Engineer: The target is a BFN domain-containing protein from unclassified Armatimonadota, possibly just one domain of it, and the binder is a nanobody.

Target sequence: MGELVEVQVEGVFAAENNGNISRFVLVTDGERRLPIMIGPYEASAISLALEGTHPDRPMTHDLLRNIVDKLGATLTRVVIDDLWNGTYYAKLYFRTDKEEMEIDSRPSDAIALSIRFGSTILVSDGILETGLEE

Starting nanobody: QVQLVESGGGLVQVGGSLRLSCVVSGSDHVLLMMGWYRQAPGKRREMVADILVFGKAYYAGSVKGRFTISRDNAKKTSYLQMNNVKPEDTGVYYCRLTDEGIYWGQGTQVTVSS

What is the site like?

Analyst: It spans several strands, nearby loops and a helix near the target's C-terminus, mixing hydrophobic and polar side chains. All structures and binding changes here are computed, not measured. Numbering runs sequentially along each chain, without an antibody scheme. Each design is built on and compared with the working design, the best so far.

Engineer: Is p.Arg96Leu something I'd regret ordering, binding-wise?

Analyst: Probably; predicted binding gets worse. Arg96, in the nanobody's CDR3, hydrogen-bonds to the backbone of target Leu128. Leucine's side chain cannot donate that bond, a likely cost, though this design has no reliable pose to confirm it. Arginine stays.

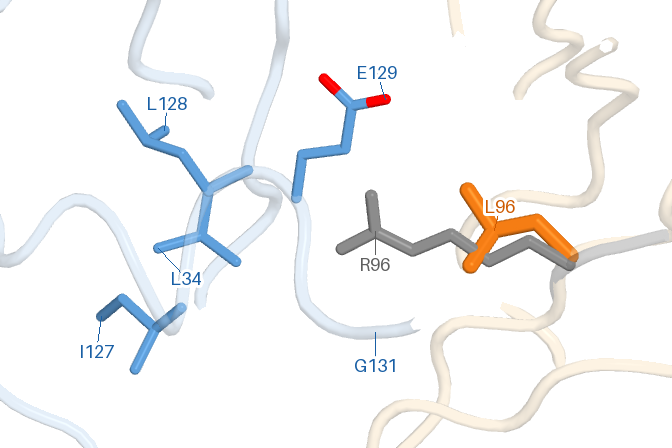
The p.Arg96Leu change near target Ile127, Leu128 and Glu129, with the old side chain gray, the new one orange and target residues blue. In every panel, a dashed line is a polar contact in that particular model; the description keeps to bonds found in a majority of the models.

Engineer: Explain what p.Leu32Asp does to binding.

Analyst: It severely impairs predicted binding. Leu32, in CDR1, rests on a hydrophobic patch formed by target Phe24, Pro35 and Met37. With aspartate, the nanobody cannot be placed with confidence, presumably because burying a charge there is costly. Leucine stays.

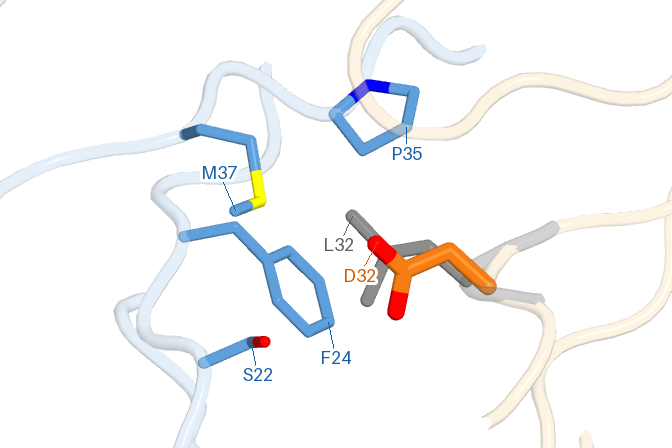
The p.Leu32Asp variant laid onto the earlier pose, beside target Phe24, Pro35 and Met37.

Engineer: Suppose p.Val30His and p.Met33Tyr were present. Would this become a poorer binder?

Analyst: Yes, a much poorer one, by prediction. In CDR1, Val30 touches target Asn17, while Met33 lies against target Arg33 and Pro35. The rings may crowd these spots, but no dependable pose emerges and neither change can be blamed alone. Both are dropped.

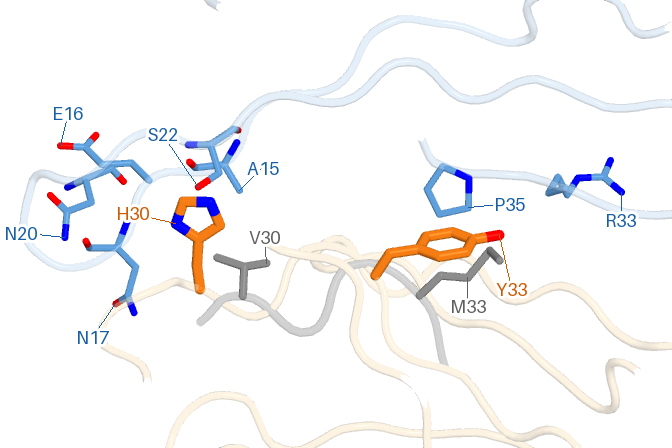
The p.Val30His and p.Met33Tyr changes near target Asn17, Arg33 and Pro35.

Engineer: Would I regret ordering p.Tyr58His with p.Asp99Met?

Analyst: Probably; modelled binding gets worse. Tyr58, in CDR2, hydrogen-bonds to target Glu10 and leans on both Glu10 and Arg33. The shorter histidine gives that up for a bond to the target's Glu31 backbone. CDR3 position 99 only grazes the target with either side chain.

Elsewhere, the nanobody's Trp104 loses its bond to the target's Thr130 backbone, and its Lys56 nears the like-charged target Arg33. These costs may outweigh new contacts with target Ile127 and Tyr88. The pair is dropped, with neither change isolated.

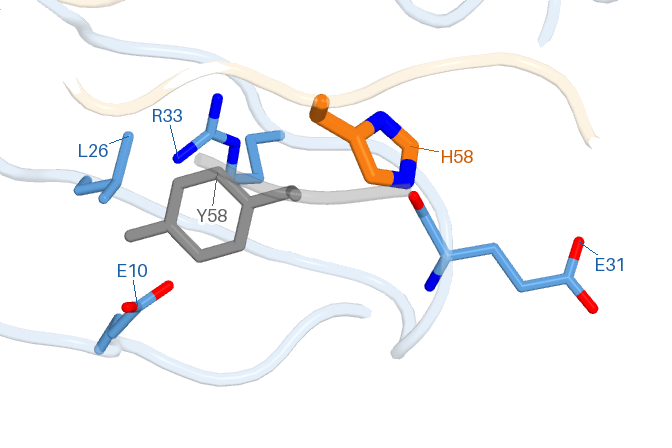
The p.Tyr58His change among target Glu10, Glu31 and Arg33.

Engineer: Explain what p.Met33Trp and p.Glu100Ser do together.

Analyst: They sharply impair predicted binding and leave the pose uncertain. Tryptophan may be too bulky for Met33's place against target Arg33 and Pro35, while serine may be too short to keep CDR3 Glu100's contact with target Met37. Both designs with an aromatic at 33 fare badly, but each carries a second change. Neither change is kept.

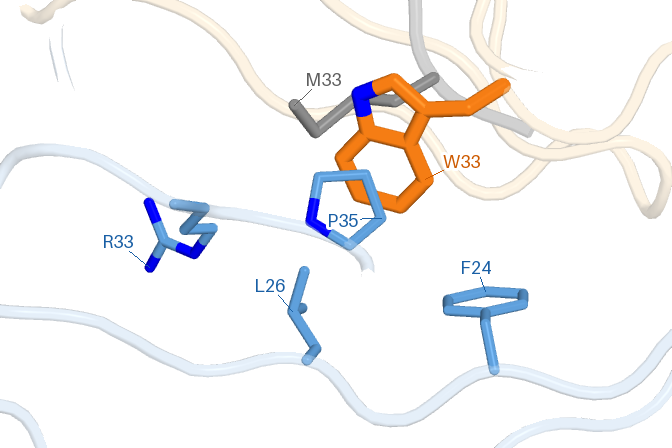
The p.Met33Trp change near target Phe24, Arg33 and Pro35.

Engineer: Suppose p.Arg96Tyr were present. Would binding be poorer?

Analyst: Yes, far poorer in the prediction, with no trustworthy pose. Tyrosine can donate a hydrogen bond, but it is rigid and uncharged. Taken with the leucine result, this suggests that reaching the backbone around target Leu128 calls for arginine's long, flexible, charged side chain. Arginine stays.

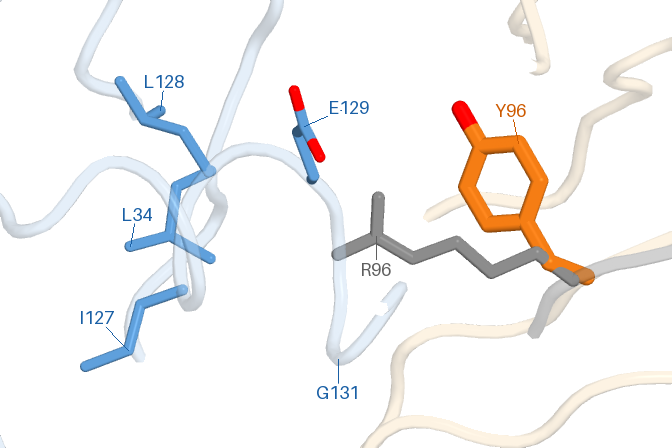
The p.Arg96Tyr change near target Ile127, Leu128 and Glu129.

Engineer: Is p.Leu32Ile something I'd regret ordering?

Analyst: No, it improves predicted binding. Isoleucine covers the same target residues as leucine: Phe24, Pro35 and Met37. The contacts therefore don't explain the gain, though branching closer to the backbone may fit this patch more snugly. This becomes the working design.

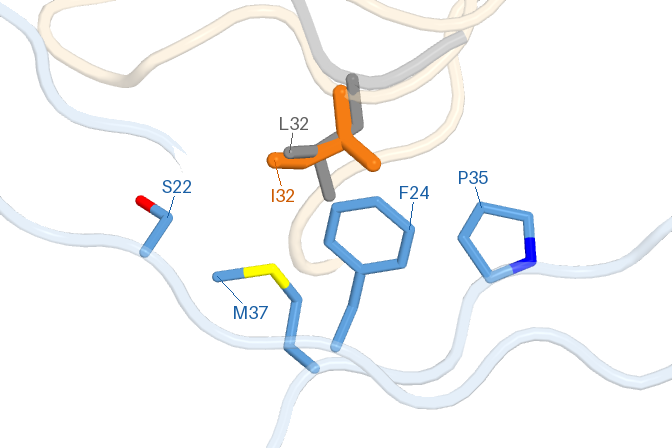
The p.Leu32Ile change beside target Phe24, Pro35 and Met37.

Engineer: Explain what p.Gly101Ala does to binding.

Analyst: It leaves predicted binding essentially unchanged. This CDR3 position only brushes target Gly86, with or without the methyl group. The nanobody's Phe54 gains contact with target Phe24 while its Val30 loses target Ala15, apparently an even trade. Glycine stays.

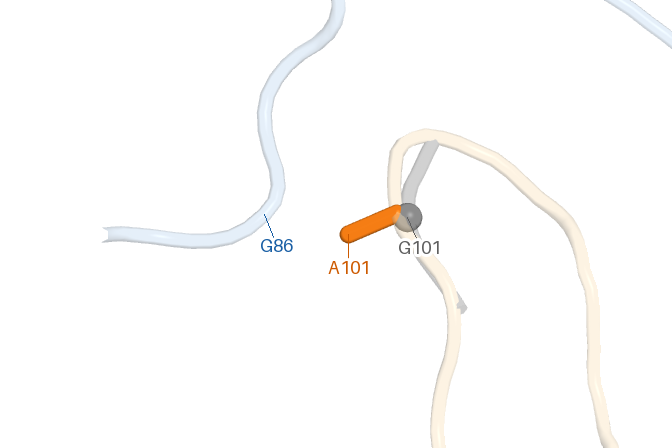
The p.Gly101Ala change beside target Gly86.

Engineer: Suppose p.Thr98Trp were present. Would this become a poorer binder?

Analyst: No, it is expected to be a better one. Both side chains at this CDR3 position sit against target Pro35, but tryptophan offers a broad aromatic face, which often suits a proline ring. The nanobody's Arg96 also gains a bond to the target's Glu129 backbone and contact with Thr130, so some benefit may be indirect. Trp98 joins Ile32 in the working design.

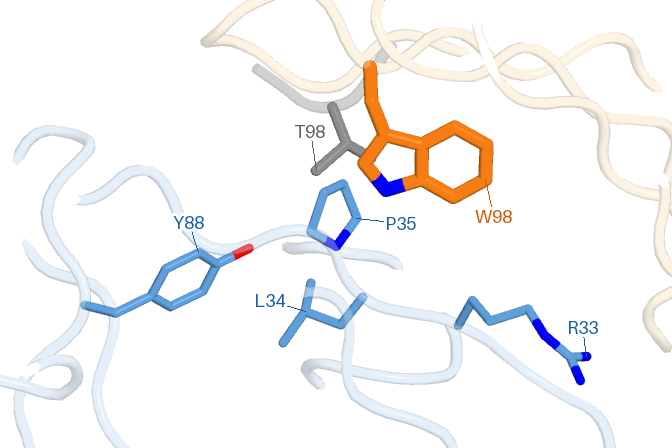
The p.Thr98Trp change near target Leu34, Pro35 and Tyr88.

Engineer: Would I regret ordering p.Val30Pro with p.Ile102Met?

Analyst: No, computed binding improves. Val30 at this stage touches target Ala15, Glu16 and Asn17; proline keeps those and adds Asn20 and Ser22. The backbone of the nanobody's Asp28 also gains a hydrogen bond to Asn20, perhaps because proline reshapes CDR1. In CDR3, the longer methionine retains isoleucine's contact with target Gly131 and reaches Tyr88.

The nanobody's Phe54 loses target Ala15, but its Arg44 is no longer close to the like-charged target Arg32. Credit cannot be split between the changes, and both enter the working design.

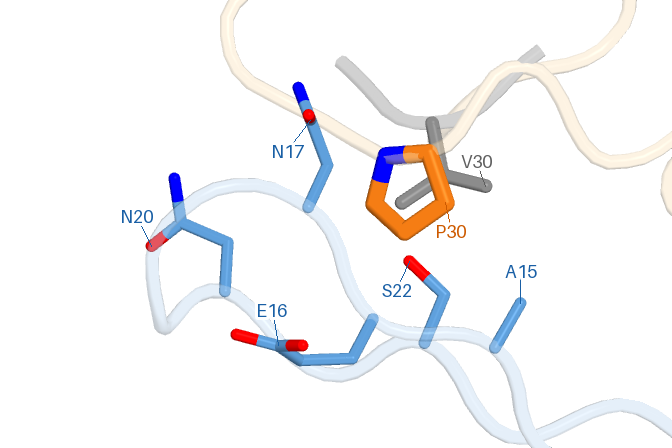
The p.Val30Pro change beside target Ala15, Glu16, Asn17, Asn20 and Ser22.

Engineer: Explain what p.Leu52Tyr does to binding.

Analyst: It greatly impairs predicted binding. Leu52, in CDR2, contacts target Leu26, and tyrosine adds Phe24. Although neighboring residues gain contacts too, the nanobody's Met33 comes away from target Arg33 and Pro35, and its Pro30 from target Asn20. The larger ring seems to gain its own packing at CDR1's expense. Leucine stays.

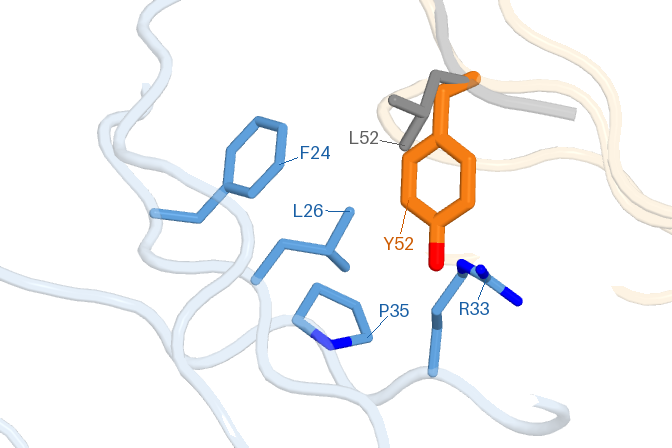
The p.Leu52Tyr change among target Phe24, Leu26, Arg33 and Pro35.

Engineer: Suppose p.Ile32Phe and p.Trp98Leu were present. Would binding be poorer?

Analyst: Yes, predicted binding is much poorer, and the placement is unreliable. Phenylalanine may overfill Ile32's spot on target Phe24, Pro35 and Met37, while leucine removes Trp98's broad face from Pro35. Both remain hydrophobic, so shape probably matters here, though either change could be responsible. Both are dropped.

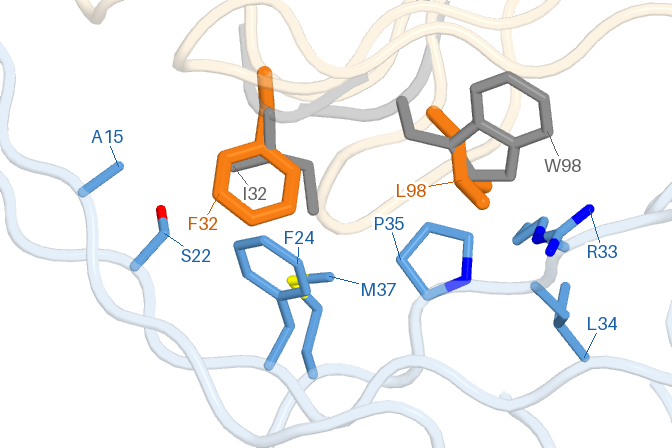
The p.Ile32Phe and p.Trp98Leu variant laid onto the earlier pose, near target Phe24, Pro35 and Met37.

Engineer: Is p.Leu52Tyr with p.Phe54Val something I'd regret ordering?

Analyst: Very probably; modelled binding gets far worse, with no convincing pose. Tyrosine again replaces the leucine against target Leu26, and valine removes the CDR2 ring that meets target Phe13. The smaller neighbor does not rescue tyrosine. Because tyrosine alone already does badly, valine's own effect is unclear. Neither is kept.

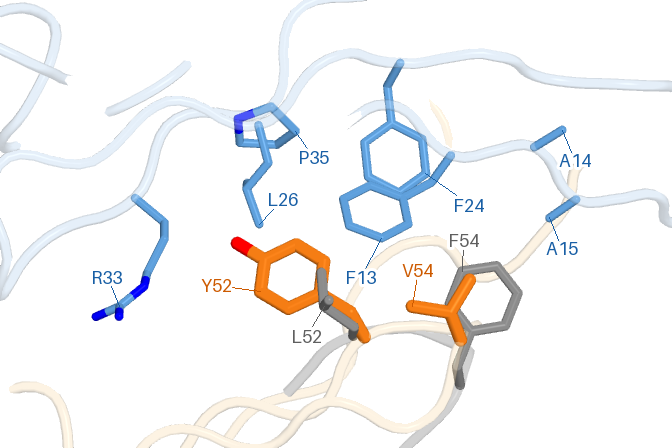
The p.Leu52Tyr and p.Phe54Val changes near target Phe13, Phe24 and Leu26.

Engineer: Explain what p.Asp50Tyr and p.Asp99Ile do together.

Analyst: They impair predicted binding. Asp50, in CDR2, hardly reaches target Arg33. Tyrosine lies against target Arg32 and Arg33, and hydrogen-bonds to Arg33 and the Glu31 backbone. Position 99 stays marginal, skimming target Met37.

However, the nanobody's Met33 loses target Arg33, its Leu52 loses target Leu26, and its framework Arg44 loses a salt bridge to target Asp125. The new contacts may displace more useful ones, though neither change is isolated. The working design stands.

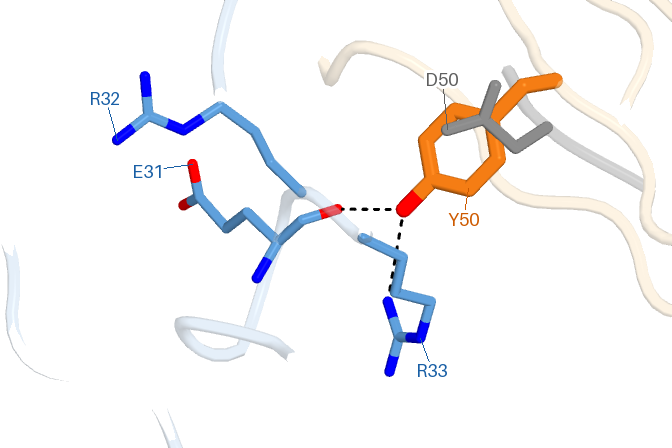
The p.Asp50Tyr change beside target Glu31, Arg32 and Arg33.

Engineer: Suppose p.Lys56His and p.Arg96Gly were present. Would this become a poorer binder?

Analyst: Yes, a far poorer one is predicted, with its pose in doubt. Lys56, in CDR2, has only slight contact with target Glu10. Arg96 now rests against target Thr130 and bonds to its backbone, and glycine has no side chain to do either. The earlier replacements make arginine's loss the likelier cause, though histidine may contribute. Both are dropped.

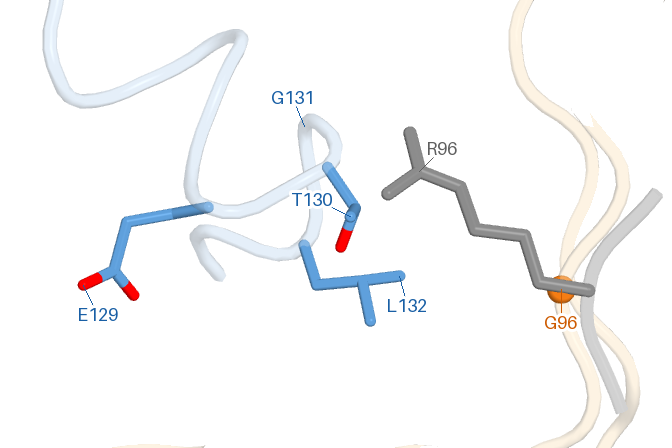
The p.Arg96Gly change near target Glu129, Thr130 and Gly131.

Engineer: Which design comes out best overall?

Analyst: The one carrying p.Val30Pro, p.Leu32Ile, p.Thr98Trp and p.Ile102Met. It is predicted to bind far better than the start, although its modelled interface is only moderately confident.

Final nanobody: QVQLVESGGGLVQVGGSLRLSCVVSGSDHPLIMMGWYRQAPGKRREMVADILVFGKAYYAGSVKGRFTISRDNAKKTSYLQMNNVKPEDTGVYYCRLWDEGMYWGQGTQVTVSS

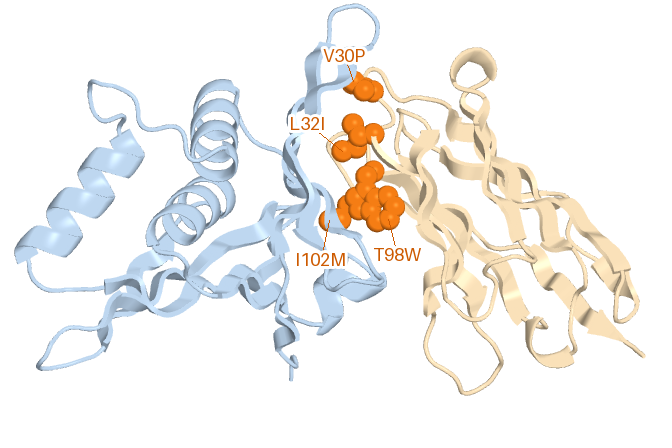
The whole final complex, with the target pale blue, the nanobody pale orange and side chains that differ from the start as orange spheres.

Engineer: So what does this target want from a binder?

Analyst: The predictions favor well-fitted hydrophobic side chains around target Phe24, Leu26, Pro35 and Met37: isoleucine at nanobody position 32, leucine at 52 and tryptophan at 98. They also favor Arg96 reaching the backbone at the end of the target's helix. Pro30 beside target Ala15 to Ser22 and Met102 against target Tyr88 are supported as a pair.

With less direct evidence, they favor keeping Met33 against target Arg33 and Pro35, Phe54 against target Phe13, Tyr58 bonded to target Glu10, and Arg44 paired with target Asp125.

They disfavor aspartate at 32, tyrosine at 52 and every replacement tried for Arg96. Aromatics at 32, 33 and 50 look risky too, though they appear only in paired changes. Extra contacts seem a poor bargain when they pull Met33 and its neighbors off the target.